Student: The target is comitin's bulb-type lectin domain, from Dictyostelium discoideum: MELLRQGEHLHSTSRSTLESKCRKYKLIMQNDGNLVLYIGSLKSQSDEYCLWSSASCGKGHGPYRLSMQEDGNLVIYDSRNSAIWASGTMGHGVRGHYSMKLRSSGQIVVYDKYKQILYSSKP
The starting nanobody is: QVQLVESGGGLVQAGGSLRLSCAASGRTSNINVMAWFRRAPGKEREFVAAIIRSGRDTYYTDSVKGRFTISRDHAKNTVSLQMNSLRPEDTAVYYCAAYALDRRTRAVFDSWGQGTRVTVSA

Predicted starting complex, target first:
């Protein structure tokens, strides 16, 4: 599944991964608080396969969740509900059906209701 | 800073072959993944192939699998893309990319070449 829909979560302890449609990219909400994009196997969580990260390793206290919020923000929360990373897209675009997608280009993107890109992991 | 320079693009007839090359220079010690992407007219940039630092694992988008081969020269920080059985839909600007991990911050920095044009005529 390559989508995280508005109101959905990835949890560091369960259902922690998305996979691109091409199956070459895996996005993992890790137990160390880092959200990491890897190329290759879901079991390959080493530096040599890392393509992108939220750089939030060691922040807050686990477990963690990644939330696609109805305000348009994509946020990592720790166990105390403190935000340790965010896409910074609260209130952007047209509300109603925000989503996050792991594209087969290897990009993480946040879309609004009309599929306008609000956030991209690459410039 | 990493600099990437592509070469090897050109005009070729369908069914033909080209070999692209990408030389990396600068601060190359942290590069863990090198890749090729392409952008066809009117389309988004798309992943083509990648190879990890060790060379042990390679990855390909489905449309090029069996036709393209990514490889690297261990001594020269050079990655190559051998493109065989070329089709008109392979026409694109091909970009080399390198992904470097900052071990202190855990941030990943990507570097990109300027691109080399490949045109495949019917």
């Amino acid at each position: 599944m390559e989508l995280l829909r508005q109101g959905e979560h990835l949890h560091s302890t369960s259902r922690s991964t998305l996979e691109s449609k091409c199956r070459k990219y895996k996005l993992i909400m890790q137990n160390d608080g880092n959200l990491v994009l890897y190329i290759g196997s879901l079991k390959s969580q080493s530096d040599e396969y890392c393509l992108w990260s939220s750089a939030s390793c060691g922040k807050g206290h686990g477990p963690y969740r990644l939330s696609m919020q109805e305000d348009g923000n994509l946020v990592i929360y720790d166990s105390r509900n403190s935000a340790i990373w965010a896409s910074g897209t609260m209130g952007h675009g047209v509300r109603g059906h925000y989503s996050m997608k792991l594209r087969s280009s290897g990009q993480i993107v946040v879309y609004d209701k009309y599929k306008q890109i609000l956030y991209s992991s690459k410039p | 800073q990493v600099q990437l320079v592509e070469s090897g693009g050109g005009l070729v007839q369908a069914g033909g072959s080209l070999r692209l090359s990408c030389a990396a220079s600068g601060r190359t010690s942290n590069i863990n993944v090198m890749a090729w992407f392409r952008r066809a007219p009117g389309k988004e940039r798309e992943f083509v192939a990648a190879i990890i630092r060790s060379g042990r694992d390679t990855y390909y988008t489905d449309s090029v699998k069996g036709r393209f081969t990514i490889s690297r020269d261990h001594a020269k920080n050079t990655v190559s893309l051998q493109m065989n059985s070329l089709r008109p839909e392979d026409t694109a600007v091909y970009y080399c990319a390198a992904y470097a991990l900052d071990r202190r911050t855990r941030a990943v920095f990507d570097s990109w070449g300027q691109g080399t044009r490949v045109t495949v005529s019917a």

Tutor: Every structure and binding verdict here comes from prediction rather than measurement.

Student: Numbering each chain sequentially, is the binder mutation F109T a help, a hindrance, or neither?

Tutor: A predicted help, so this candidate becomes the parent sequence. Neither residue at this CDR3 position keeps contact with the target, which leaves the gain unexplained.

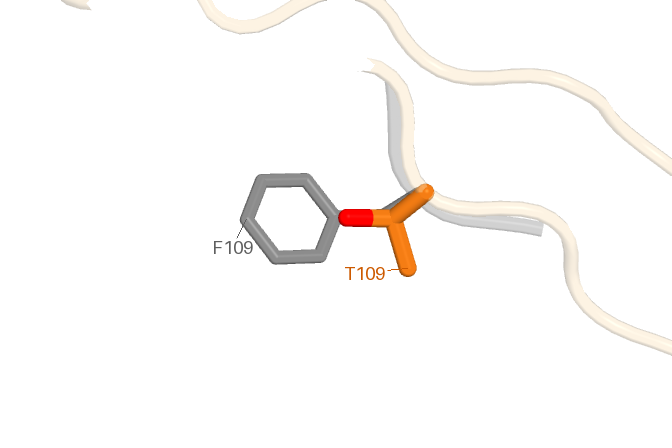
F109T, with the old side chain gray and the new orange; target residues, blue elsewhere, are too distant to draw. Each close-up shows one of several predicted models, with close polar atoms joined by dashes; some don't hold up in repeat predictions, and the text doesn't count them.

Student: Would A100S be a step backward?

Tutor: More like standing still in the predictions, so the parent sequence stays. Neither small CDR3 residue steadily touches the target, though binder S54 gains hydrogen bonds to target E48.

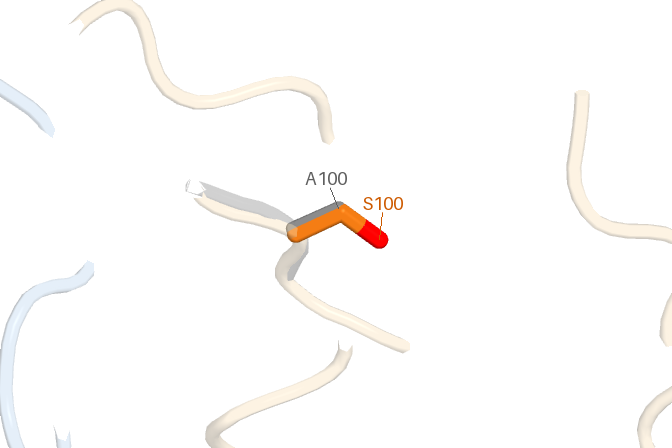
A100S, with no target residue nearby.

Student: Does S54Y make a stronger or weaker binder?

Tutor: Much weaker, as modelled. In CDR2, tyrosine only grazes target E48, as serine does. Binder V33 and Y59 lose contact with target Y49, and binder D62 loses its salt bridge to target K24, so the bulky ring may shift the fit.

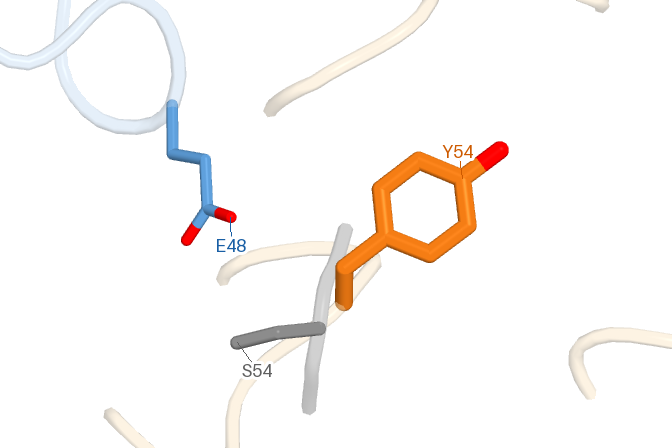
S54Y beside target E48.

Student: Is I52E+R106Y a better binder than the parent sequence?

Tutor: No, it is predicted to be far poorer, with no reliable placement. Originally, I52 in CDR2 rests against target E48 and Y49, while R106 in CDR3 pairs with target D47. Adding negative charge and removing positive charge probably suits this acidic patch badly, though the effects aren't separated.

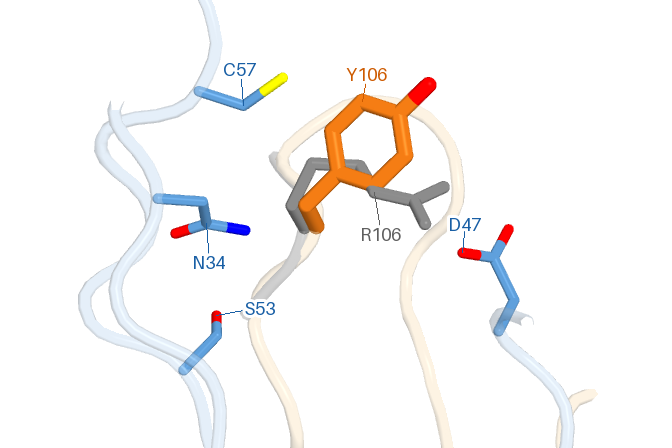
R106Y with target N34, D47, S53 and C57.

Student: What is your verdict on V33I?

Tutor: Neither help nor hindrance in the predictions, and it isn't kept. The larger CDR1 side chain retains target Y49 and L51 and also reaches E48 and C50, without evident benefit.

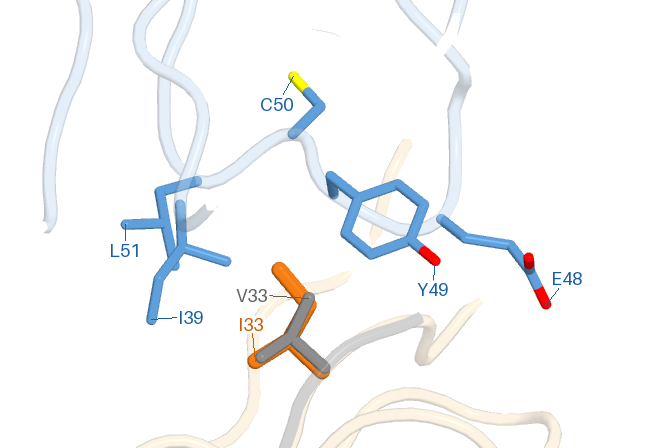
V33I among target E48, Y49, C50 and L51.

Student: Would Y59H+V108M set the binder back?

Tutor: Yes, predicted binding worsens sharply, and no trustworthy complex emerges. In the parent sequence, CDR2's Y59 lies against target I39, G40 and Y49, and CDR3's V108 against target L51 and W52. Either the smaller, more polar histidine or the longer methionine could upset that packing.

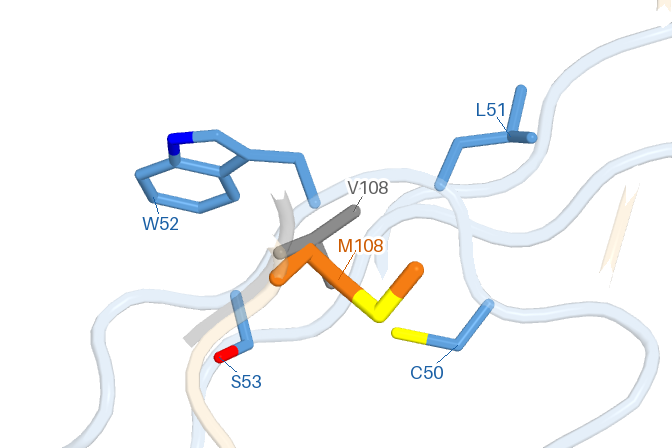
V108M near target L51 and W52.

Student: With T105F, is the binder stronger or weaker?

Tutor: Weaker, by prediction. Both residues at this CDR3 position merely brush target A55, so the ring finds little to cover. The contacts offer no clear cause.

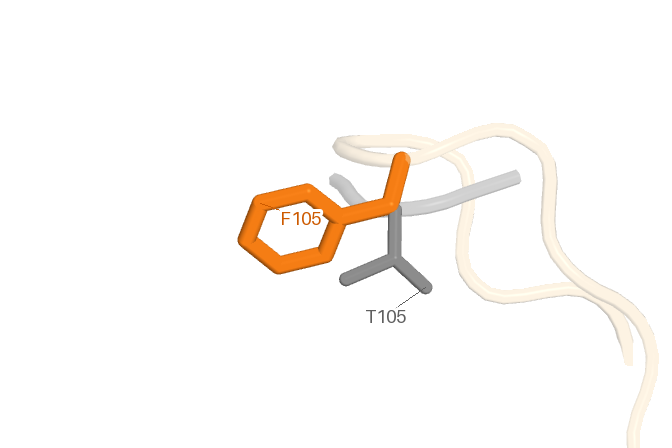
T105F, with no target residue close enough to draw.

Student: Does R106L+V108I bind better than the parent sequence?

Tutor: No, its modelled binding is far poorer. Leucine keeps the backbone hydrogen bond to target S53 and touches A55 and C57, but loses the salt bridge to D47. Isoleucine retains target L51 and W52 and adds C50. The missing charge is a plausible cause, though this pair can't establish that.

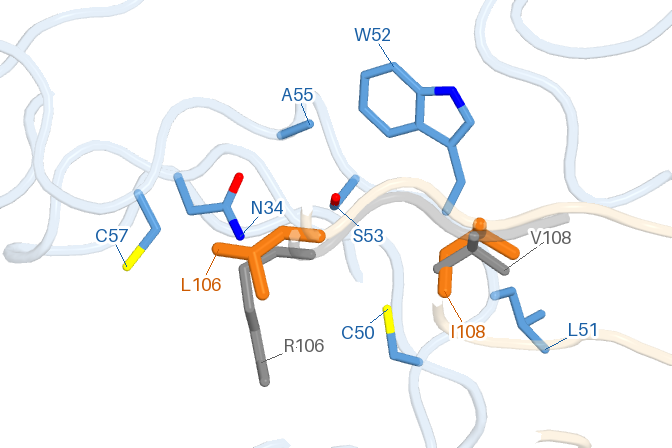
R106L+V108I with target L51, W52, S53, A55 and C57.

Student: Does D57Y+V108Q help, hinder, or neither?

Tutor: It is predicted to hinder greatly, leaving the binder's position uncertain. CDR2's D57 originally touches and hydrogen-bonds to target Y49, and tyrosine may not fit there. Glutamine, meanwhile, puts a polar group where valine meets hydrophobic target L51 and W52. Either could be responsible.

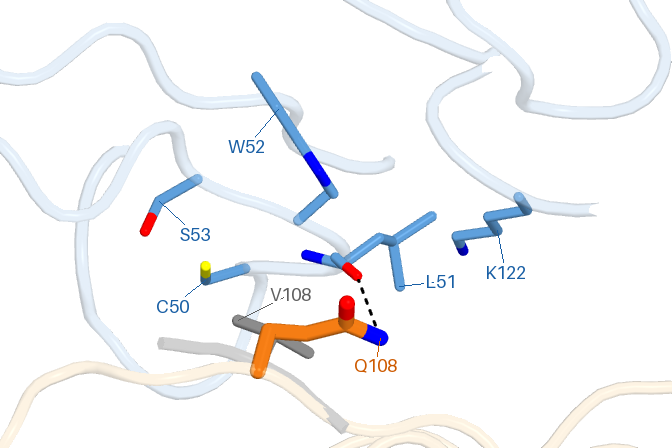
V108Q near target L51, W52 and K122.

Student: Would R106N alone be a step backward?

Tutor: Yes, a large predicted one. The backbone hydrogen bond to target S53 survives, but short, neutral asparagine cannot form the salt bridge to target D47. This suggests that arginine's charge and reach matter, consistent with the leucine and tyrosine candidates.

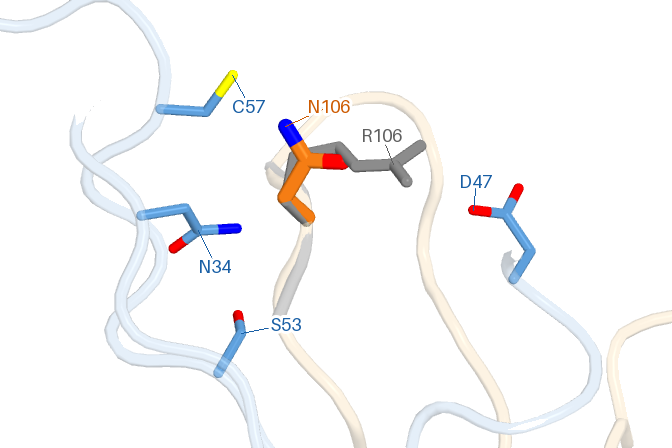
R106N with target D47 and S53.

Student: Would you call N32Q+A107K stronger or weaker?

Tutor: Slightly stronger, as computed, and it becomes the parent sequence. In CDR1, glutamine trades a hydrogen bond to target D47's backbone for packing against that residue, and still touches target E48. In CDR3, lysine, like alanine, only skims target S53 and A55. Binder R106 also gains contact with target C57. Neither mutation can be credited alone.

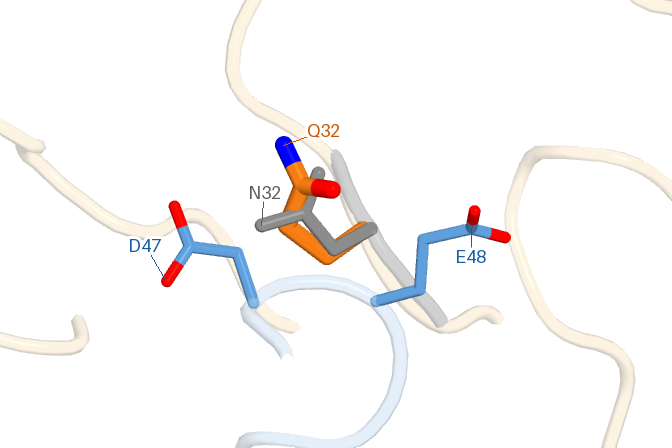
N32Q beside target D47 and E48.

Student: Is I52S better than this new parent sequence?

Tutor: No, predicted binding is much poorer. Serine still touches target E48 and Y49, even hydrogen-bonding to E48, but binder D57 now sits near that like-charged glutamate, and the salt bridge to target K24 disappears. Isoleucine's hydrophobic bulk may keep CDR2 seated.

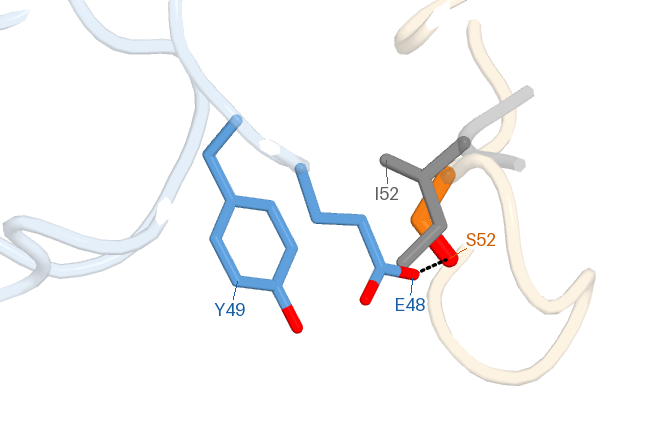
I52S facing target E48 and Y49.

Student: Is Y99L a help or a hindrance?

Tutor: A major predicted hindrance. This CDR3 position still meets target L51, but binder Q32 loses contact with target D47, and binder V33 with target Y49. Perhaps the broad ring supports neighbouring CDR1 in a way leucine cannot.

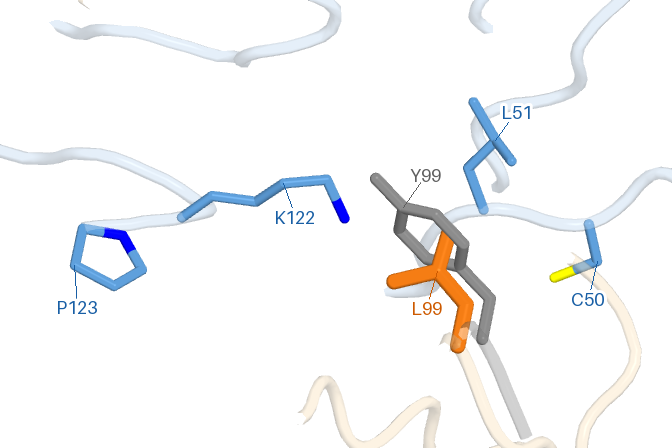
Y99L near target L51 and K122.

Student: Would Y59Q lose ground?

Tutor: Yes, modelled binding worsens. Glutamine keeps target G40 but loses I39 and Y49, whose side chains probably favor a flat aromatic partner over a flexible amide.

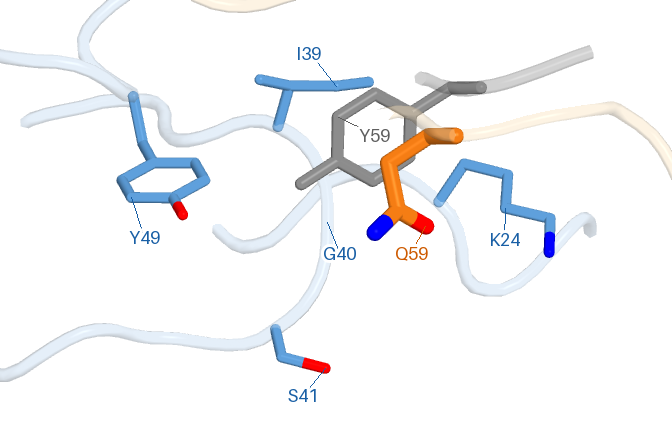
Y59Q with target I39, G40 and Y49.

Student: Does S54N strengthen or weaken binding?

Tutor: It is expected to weaken it greatly. In the current parent sequence, S54 hydrogen-bonds to target E48 through both backbone and side chain. Asparagine loses the backbone bond, and binder Q32 and R106 lose some packing. As with tyrosine, the spot may be too tight for a larger residue.

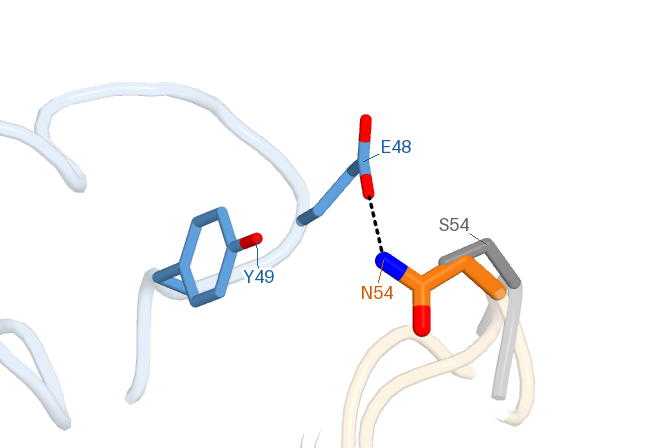
S54N beside target E48 and Y49.

Student: Does S54N+R103K outperform the parent sequence?

Tutor: No, it is a poorer predicted binder, though the drop is smaller than with S54N alone. Asparagine now makes no hydrogen bond to target E48. In CDR3, binder R103 has a salt bridge to target D47, which lysine scarcely reaches. These losses don't explain the milder result.

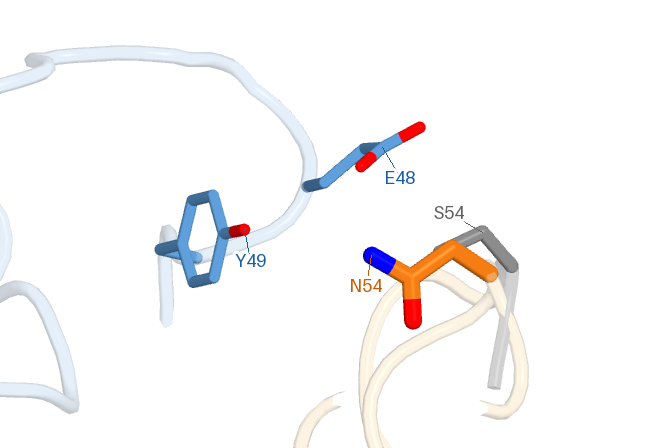
S54N from the paired candidate, with target E48 and Y49.

Student: What is the verdict on V33I in the current parent sequence?

Tutor: A predicted hindrance this time. Isoleucine keeps target Y49 and L51 and adds E48, but binder Q32 loses target D47. Extra bulk may be harder to accommodate beside glutamine than beside the earlier asparagine.

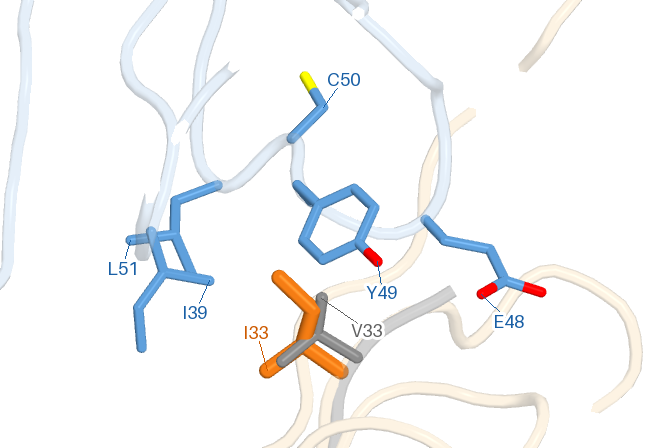
V33I with target E48, Y49 and L51.

Student: Would I52T be a step backward?

Tutor: Yes, computed binding worsens. Like serine, threonine keeps target E48 and Y49 and adds a hydrogen bond to E48. It costs less than serine, perhaps because its branched side chain preserves some of isoleucine's nonpolar shape.

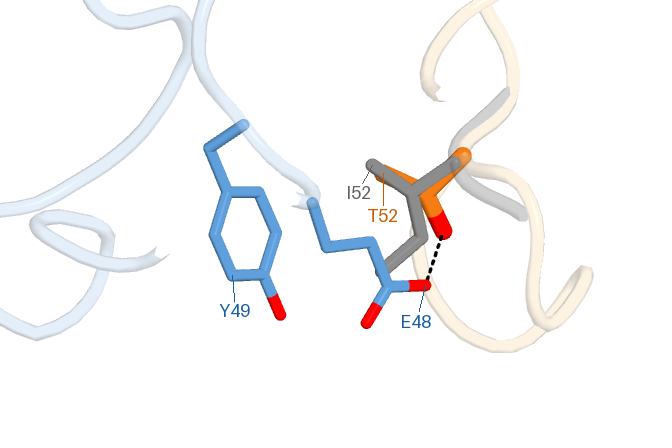
I52T facing target E48 and Y49.

Student: If I31F is made, is the binder stronger or weaker?

Tutor: Stronger, by prediction, and the mutation is kept. Neither residue at this CDR1 position steadily contacts the target. However, binder Q32 gains a hydrogen bond to target C50's backbone, and binder D110 a salt bridge to target K122, so the effect may be indirect, through loop shape.

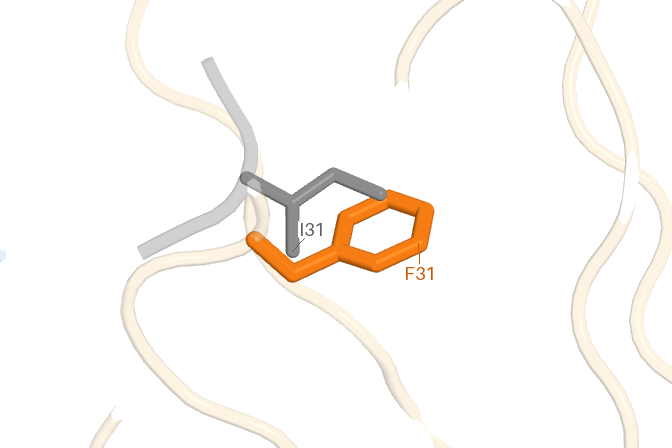
I31F, with no target residue in drawing range.

Student: Which candidate is best overall?

Tutor: The one carrying I31F+N32Q+A107K+F109T, with a confidently modelled interface and far better predicted binding than the start: QVQLVESGGGLVQAGGSLRLSCAASGRTSNFQVMAWFRRAPGKEREFVAAIIRSGRDTYYTDSVKGRFTISRDHAKNTVSLQMNSLRPEDTAVYYCAAYALDRRTRKVTDSWGQGTRVTVSA

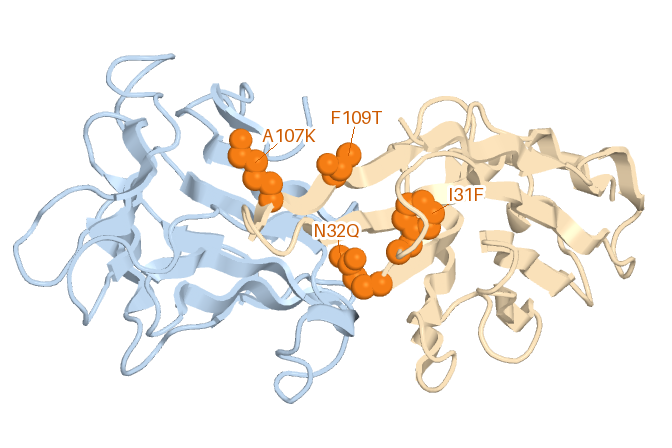
The final complex, with the target pale blue, the binder pale orange and mutated side chains as orange spheres.

Student: What does this target want from a binder?

Tutor: The predictions favor arginine at binder position 106 facing target D47, which binder R103 also engages. They favor hydrophobic I52 and aromatic Y59 around target Y49, small S54 beside target E48, and aromatic Y99 and compact V33 against target L51. Binder V108 on target L51 and W52, and binder D57 on target Y49, also look worth keeping, though both change only in pairs. Framework E44 and D62 add salt bridges to target R103 and K24, respectively.

The predictions disfavor removing the binder's charge at 106, making 52 polar, enlarging 54, or replacing the rings at 59 and 99. The gains come mostly from outside the contact core: F31, T109 and, slightly, Q32 together with K107.